Biochemist: The target is an acyl carrier protein from Cyanobacteriota: MNTFESIQNTIYDVILMVIPYIEPEELQEDTDIFSLGLDSVNAMRLILHLQTEFGIGFGTADINFENFKTIANIARTVEQKVMLEMVSV

The starting binder is a nanobody: EVQLQASGGGLVQAGGSLRLSCAASGSSSSILAVAWYRQSPGKERELVAKSSDSYSEVADSVKGRFTISNDAAKNTVDLQMNSLKPEDTAVYYCNAAFLIRRGGRSYTENVWGQGTQVTVSS

Modelled complex:
């Protein structure tokens, strides 16, 4: 199983938990999750859960529409943040 | 339990090459990223290289000589070391960031492998 797919699967699960009214079939790696009704409260919950699940911190520059628009974009952002944390021993 | 095994060390003459492998074993986990570190006697451990599926990077001191690569089929992360110098002599360690799923929740844990000795003779 490749690492990027594992990141995407975790993000998928978190999104369904945070926005329970989404039909699973509507949510794919390139789906614009804001078009599915992600509001500001649930967006914050998503960010907090991702930080906890992956052991990372999102800075102000990381939190924007483009980075969080799709599962694929979130996964790319998560991967970058995990790599940055690897310099701290 | 998740474990890492580093292998491939040995004795080699200056200018030679070695390939180290970091293999993961264990259940219910995914590797997010892997890093190779080394520690020479009397010195602090230093980062040599790191990689994820999309990104890789090597330290300036080994740039052009060391390459890190993933082998998804074997579930290993390899460090190819070319043009070895005596100053590359060290114990090499791998560290991985694991995504661990337990009870419907996930968390990330860093796990260290046992070291493998690389000795470069002049």

Where do they meet?

Structural biologist: On a mostly helical face of the target. Its Thr3, Ile7, Phe54, Val82, Met83 and Met86 offer nonpolar surface, with the acidic Asp13, Glu53 and Glu79 around them. Numbering is sequential along each chain, not by an antibody scheme. Every structure and outcome here is computed, with no lab measurement behind it. Each candidate is compared with the reference, the best design so far.

Biochemist: Does Tyr55 to Asn, in the binder's CDR2, improve binding, or is it a liability?

Structural biologist: Neither; it's predicted to be neutral. Tyrosine lies against the target's Glu79 and Gln80 and hydrogen-bonds to Gln80, whereas asparagine rests on Met83. The ring and its hydrogen bond seem dispensable, or the new contact compensates. The reference stays.

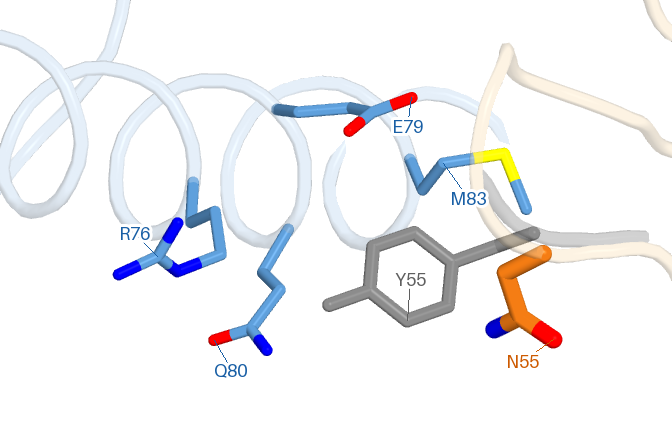
Tyr55 to Asn near the target's Glu79, Gln80 and Met83, with the old side chain gray, the new one orange and target residues blue. Throughout, dashed lines are the polar contacts of just the one model drawn; the text counts only contacts that most of the models share.

Biochemist: Give me a call on Ser106 to Thr, in CDR3: keep, cut, or indifferent?

Structural biologist: Cut; predicted binding worsens. Serine sits against the target's Glu53, hydrogen-bonding through both backbone and side chain. Threonine retains a hydroxyl, so its extra methyl may be the trouble, but its placement is too uncertain to tell.

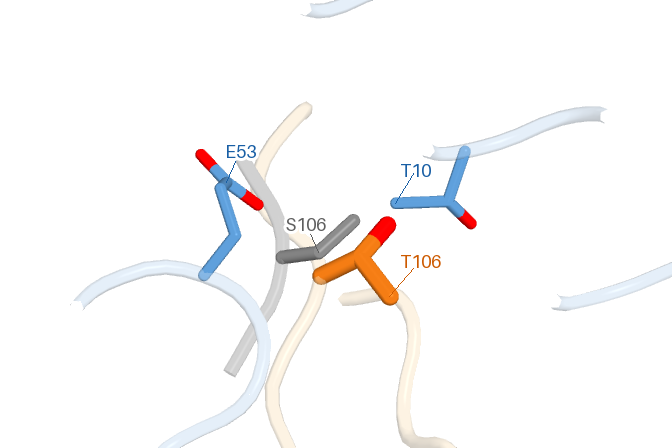
Ser106 to Thr beside the target's Thr10 and Glu53.

Biochemist: What does Ser30 to Asp, in CDR1, do to affinity?

Structural biologist: It leaves predicted affinity about where it is. Aspartate preserves the hydrogen bond to the target's Ser6 and packs against that residue too. Either small polar side chain apparently serves, so Ser30 stays.

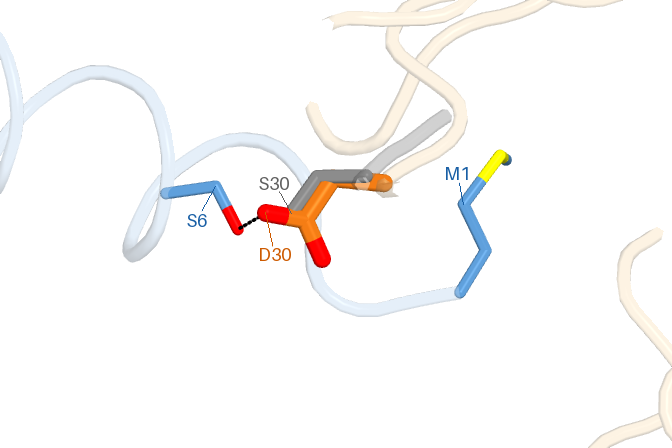
Ser30 to Asp beside the target's Met1 and Ser6.

Biochemist: Is the Ser106 to Glu candidate likely to gain or lose affinity?

Structural biologist: It's predicted to lose a great deal. No reliable bound arrangement emerges, but swapping a hydroxyl that bonds to the target's Glu53 for a longer, negatively charged group plausibly brings both crowding and repulsion.

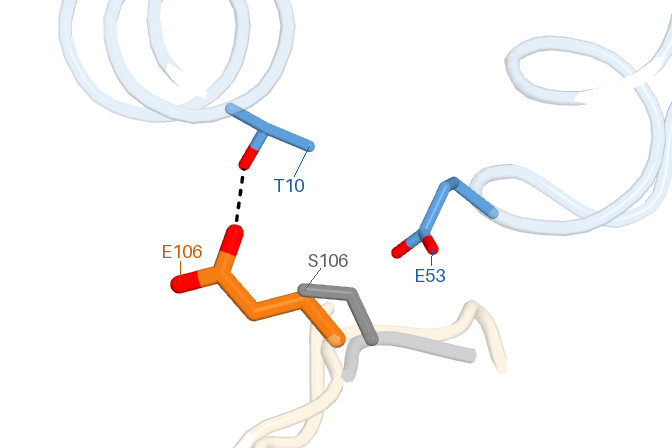
Ser106 to Glu, shown with the target's Thr10 and Glu53.

Biochemist: What consequence does Ser106 to Gln have for binding?

Structural biologist: Modelled binding becomes weaker, and again the contacts are uncertain. Glutamine is uncharged and could in principle replace serine's hydrogen bond to the target's Glu53. Its loss is milder than glutamate's, which suggests that size hurts and negative charge adds to the cost.

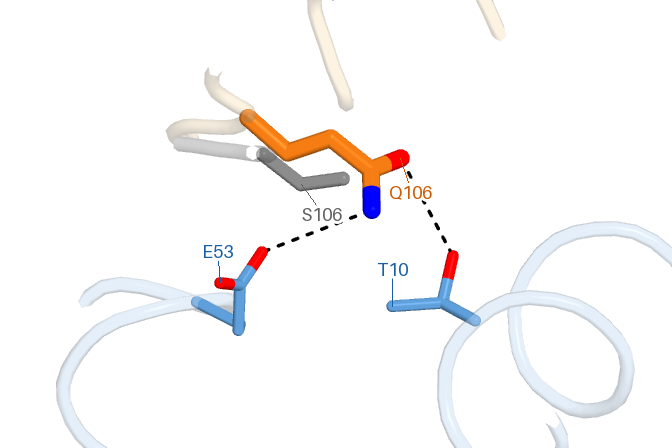
Ser106 to Gln near the target's Thr10 and Glu53.

Biochemist: Is Ala35 to Ser, in CDR1, an improvement or a liability?

Structural biologist: A predicted liability. Alanine's methyl touches the target's Met86. The serine candidate has no dependable pose, so I can only infer that a hydroxyl is unwelcome against that greasy side chain.

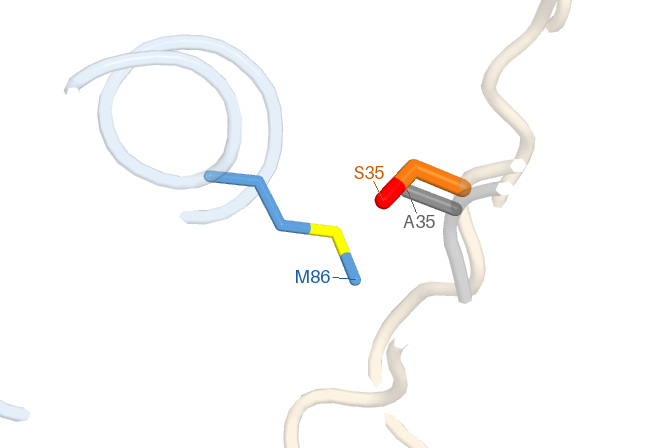
Ala35 to Ser beside the target's Met86.

Biochemist: Keep, cut, or indifferent on Leu32 to Asn, also in CDR1?

Structural biologist: Cut; predicted binding worsens sharply. Leucine nestles among the target's Thr3, Ile7 and Val82. Asparagine can't be placed with confidence. It is similar in size, but burying its amide would probably sacrifice bonds to water with little in return.

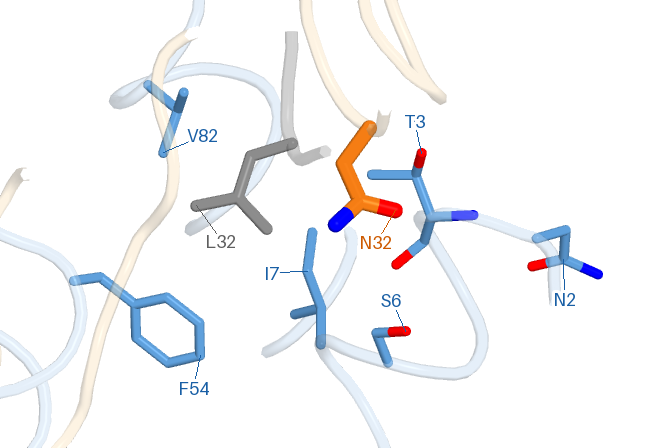
Leu32 to Asn, laid onto the earlier design's pose, with the target's Thr3, Ile7, Phe54 and Val82.

Biochemist: What does Ser51 to Arg, in CDR2, do to affinity?

Structural biologist: It raises predicted affinity. Serine only grazes the target's Met83, while the much longer arginine packs against Met1. No salt bridge appears, so reach may matter more than charge, though that contact is a thin explanation. This candidate becomes the reference.

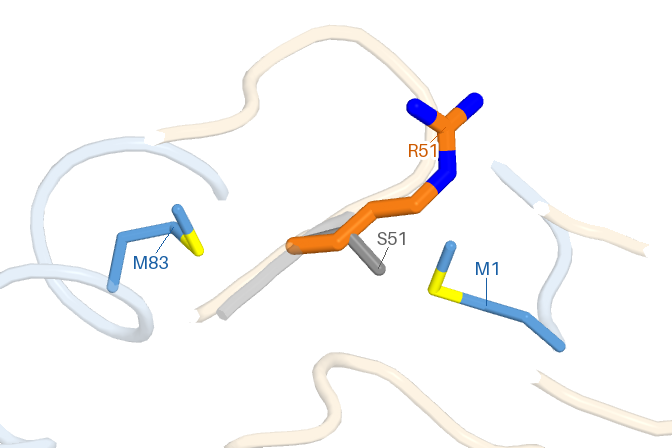
Ser51 to Arg, shown with the target's Met1 and Met83.

Biochemist: Would you expect Tyr55 to Leu to gain or lose affinity?

Structural biologist: It's expected to gain. Leucine gives up the hydrogen bond to the target's Gln80 but still lies against Glu79 and Gln80, and adds Met83. Broader nonpolar coverage probably outweighs the lost bond. Elsewhere, the binder's Asp53 gains a hydrogen bond to the target's Thr3, and Ser106 loses its backbone bond to the target's Glu53. Leu55 joins Arg51 in the reference.

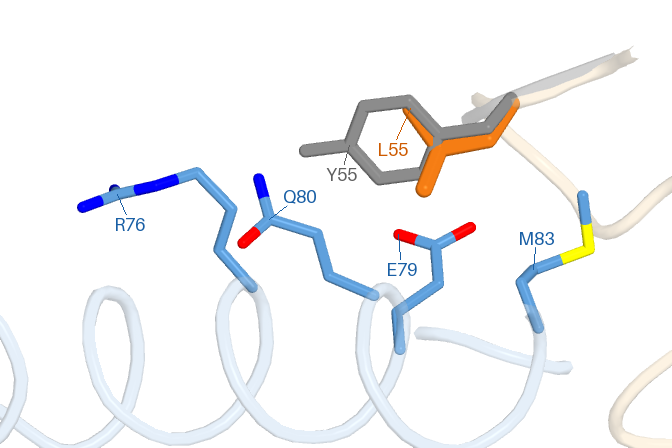
Tyr55 to Leu beside the target's Glu79, Gln80 and Met83.

Biochemist: What follows for binding from Ala97 to Val, in CDR3?

Structural biologist: Modelled binding becomes stronger. Alanine scarcely reaches the target's Val82 and Met86, while valine packs against both, apparently filling a nonpolar gap. Other contacts shift too: the binder's Leu47 meets the target's Val87, Arg101 meets Asn9, and Arg105 forms a salt bridge with Glu53, while the binder's Thr108 loses its bonds to the Glu53 backbone. Val97 is carried forward.

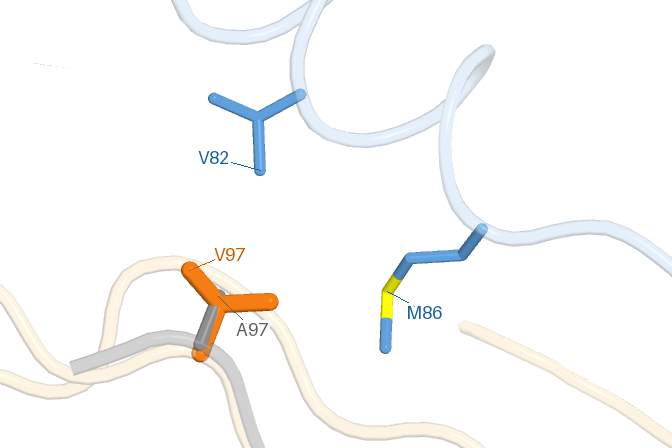
Ala97 to Val beside the target's Val82 and Met86.

Biochemist: Does Leu55 to Thr help binding, or hinder it?

Structural biologist: It's predicted to hinder it. Leucine spans the target's Glu79, Gln80 and Met83, but threonine only brushes Met83. It seems too short to cover this surface; even asparagine packs properly against the methionine. Leu55 stays.

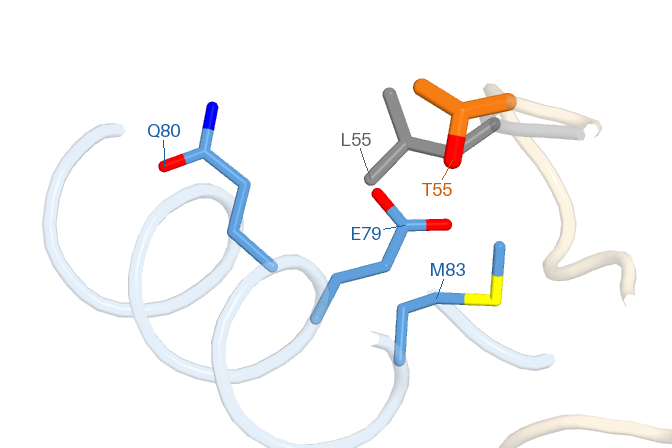
Leu55 to Thr near the target's Glu79, Gln80 and Met83.

Biochemist: Your call on Ser52 to Met, in CDR2?

Structural biologist: Cut; predicted binding is far worse. Serine hydrogen-bonds to the target's Glu79 and touches Met83. Methionine reaches Thr3 and Val82 as well, but cannot make that bond. The binder's Asp53 ends up near the like-charged Glu79, and Leu47 loses hold of the target's Val87 and Ser88. Extra packing doesn't seem to repay the disrupted polar arrangement.

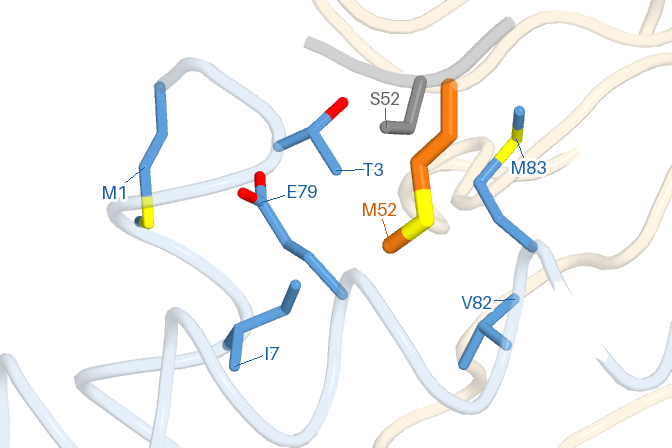
Ser52 to Met among the target's Thr3, Glu79, Val82 and Met83.

Biochemist: And what does Ser106 to Leu do to affinity?

Structural biologist: It greatly reduces predicted affinity. In the current reference, serine hydrogen-bonds to the target's Thr10, again has its backbone bond to Glu53, and packs against both. Leucine retains only packing on Thr10, and the binder's nearby Leu99 and Arg101 lose contact with the target's Ser6 and Asn9, respectively. Together with threonine, glutamate and glutamine, this points to a tight polar spot.

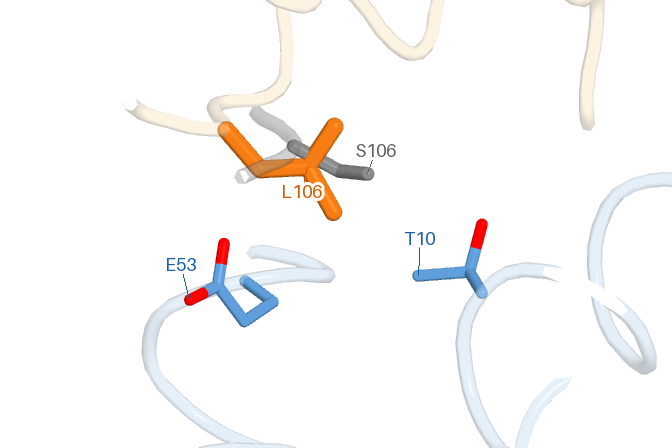
Ser106 to Leu beside the target's Thr10 and Glu53.

Biochemist: Is Asn95 to Asp, at the base of CDR3, likely to gain or lose affinity?

Structural biologist: Likely to lose, by the prediction. Both residues make only glancing contact with the target's Met86. The binder's Arg101 comes off the target's Asn9 while Leu32 picks up Thr3, which explains little. Added negative charge may be unwelcome near this acidic target, although Asp30 is tolerated.

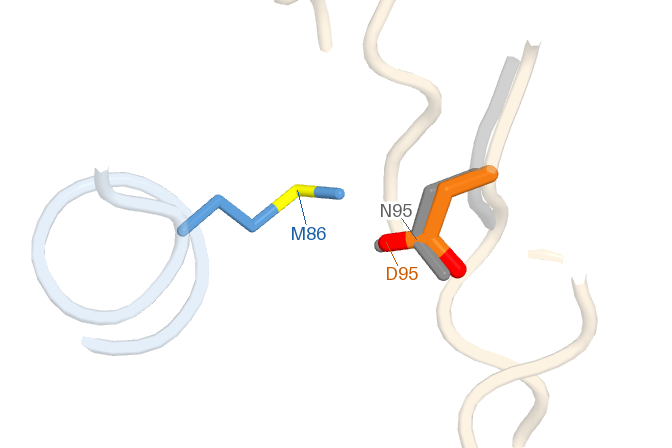
Asn95 to Asp near the target's Met86.

Biochemist: What consequence does Lys50 to Tyr, in CDR2, have?

Structural biologist: Binding is predicted to weaken. Lysine lies along the target's Met83 and hydrogen-bonds to the backbone of Met83 and Met86, where a helix ends and carbonyls are available. Tyrosine packs against Met83 and Val87 without those bonds. The binder's framework residues Tyr37 and Leu47 also lose their bonds to the backbone of the target's Val87 and Ser88. Lysine probably helps secure this tail.

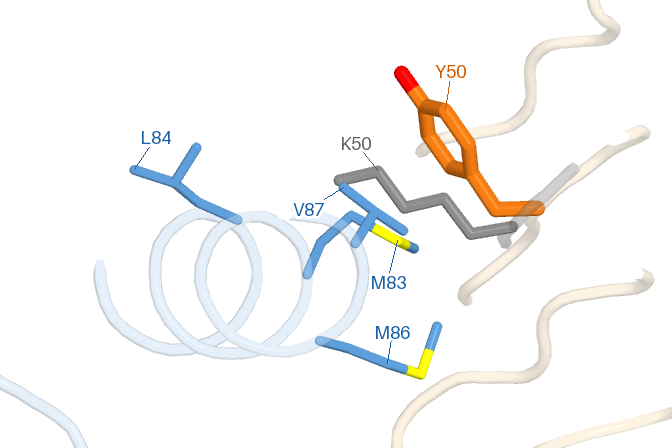
Lys50 to Tyr beside the target's Met83, Met86 and Val87.

Biochemist: Is Ile31 to Met, in CDR1, a benefit or a liability?

Structural biologist: Neither, in the prediction. Isoleucine touches the target's Met1, while methionine instead bonds to Thr3 through its own backbone, and the binder's Asp53 picks up the target's Phe4. It looks like an even trade, and Ile31 stays.

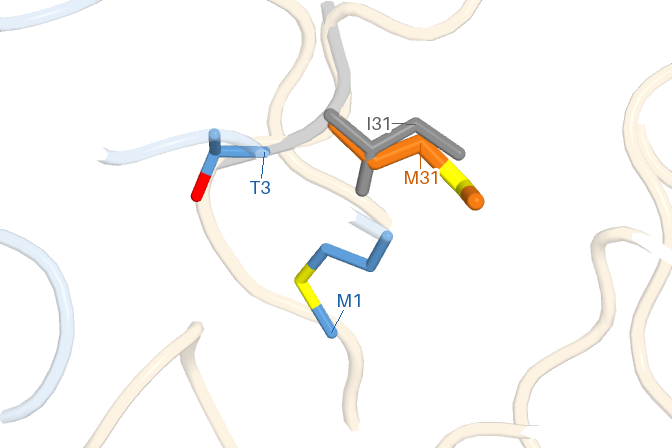
Ile31 to Met near the target's Met1 and Thr3.

Biochemist: Keep, cut, or indifferent on Leu32 to Ile?

Structural biologist: Indifferent; predicted binding is flat. Isoleucine preserves the packing on the target's Ile7 and Val82 and adds Thr3, while the binder's Arg101 loses its hydrogen bond to Thr10. Nonpolar bulk seems to matter more than where the side chain branches. Leu32 stays.

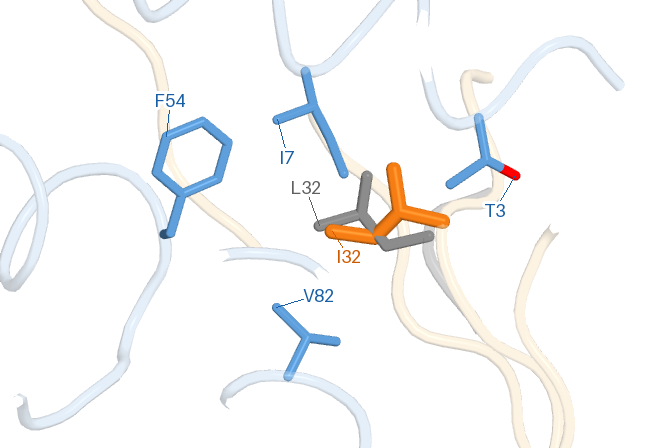
Leu32 to Ile among the target's Thr3, Ile7, Phe54 and Val82.

Biochemist: What does Leu32 to Ser do to affinity?

Structural biologist: It cuts predicted affinity steeply. Serine still touches the target's Val82 but loses Ile7, and the binder shifts position. Some new contacts form, but its Ser30 lets go of the target's Ser6, and Leu47 of Val87 and Ser88. Alongside asparagine and isoleucine, this suggests that position 32 is a hydrophobic anchor.

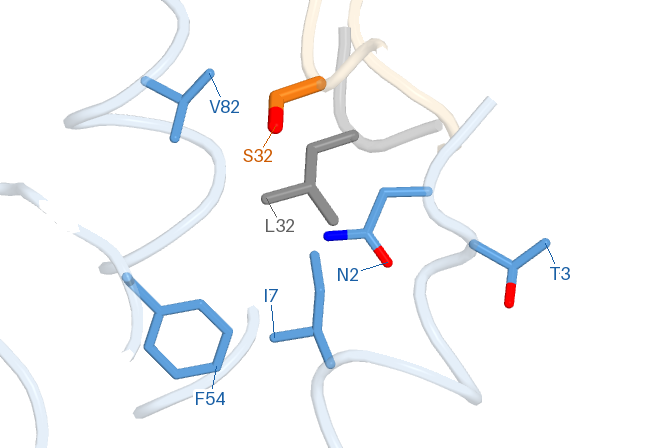
Leu32 to Ser, shown with the target's Thr3, Ile7, Phe54 and Val82.

Biochemist: Which design comes out best overall?

Structural biologist: The one carrying Ser51 to Arg, Tyr55 to Leu and Ala97 to Val. It has a confidently modelled interface and is predicted to bind far better than the start: EVQLQASGGGLVQAGGSLRLSCAASGSSSSILAVAWYRQSPGKERELVAKRSDSLSEVADSVKGRFTISNDAAKNTVDLQMNSLKPEDTAVYYCNAVFLIRRGGRSYTENVWGQGTQVTVSS

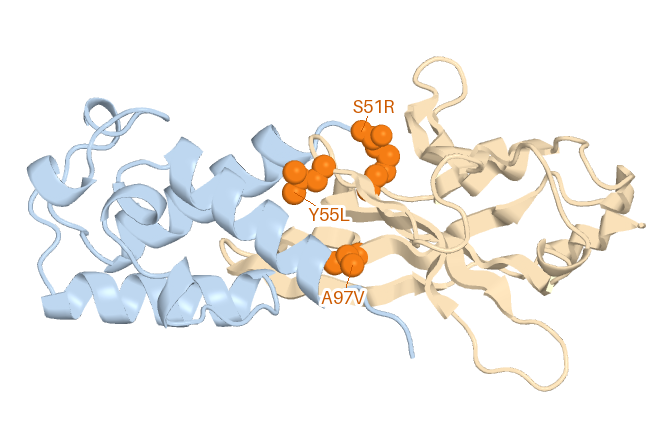
The whole final complex, with the target pale blue, the binder pale orange and the side chains that differ from the start as orange spheres.

Biochemist: So what does this target want from a binder?

Structural biologist: The predictions favor well-fitted nonpolar side chains over its hydrophobic patch: leucine or isoleucine at binder position 32 against the target's Ile7 and Val82, valine at 97 against Val82 and Met86, alanine at 35 against Met86, and leucine at 55 across Glu79, Gln80 and Met83.

Around that patch they favor specific polar partners: the binder's Ser52 for the target's Glu79, Ser106 for Thr10 and Glu53, and Lys50 for the backbone at the helix end. The binder's Arg101 and Arg105 pair with the target's Asp13 and Glu53, though neither arginine is tested by mutation. Arginine is preferred to serine at 51, for less clear reasons, and positions 30 and 31 allow some latitude.

They argue against polar residues at 32 or 35, threonine at 55, tyrosine at 50, negative charge at 95, and anything larger than serine at 106. Added bulk is favored where it fills a gap, as at 97, but not where it displaces hydrogen bonds to an acidic target residue, as at 52 and 106.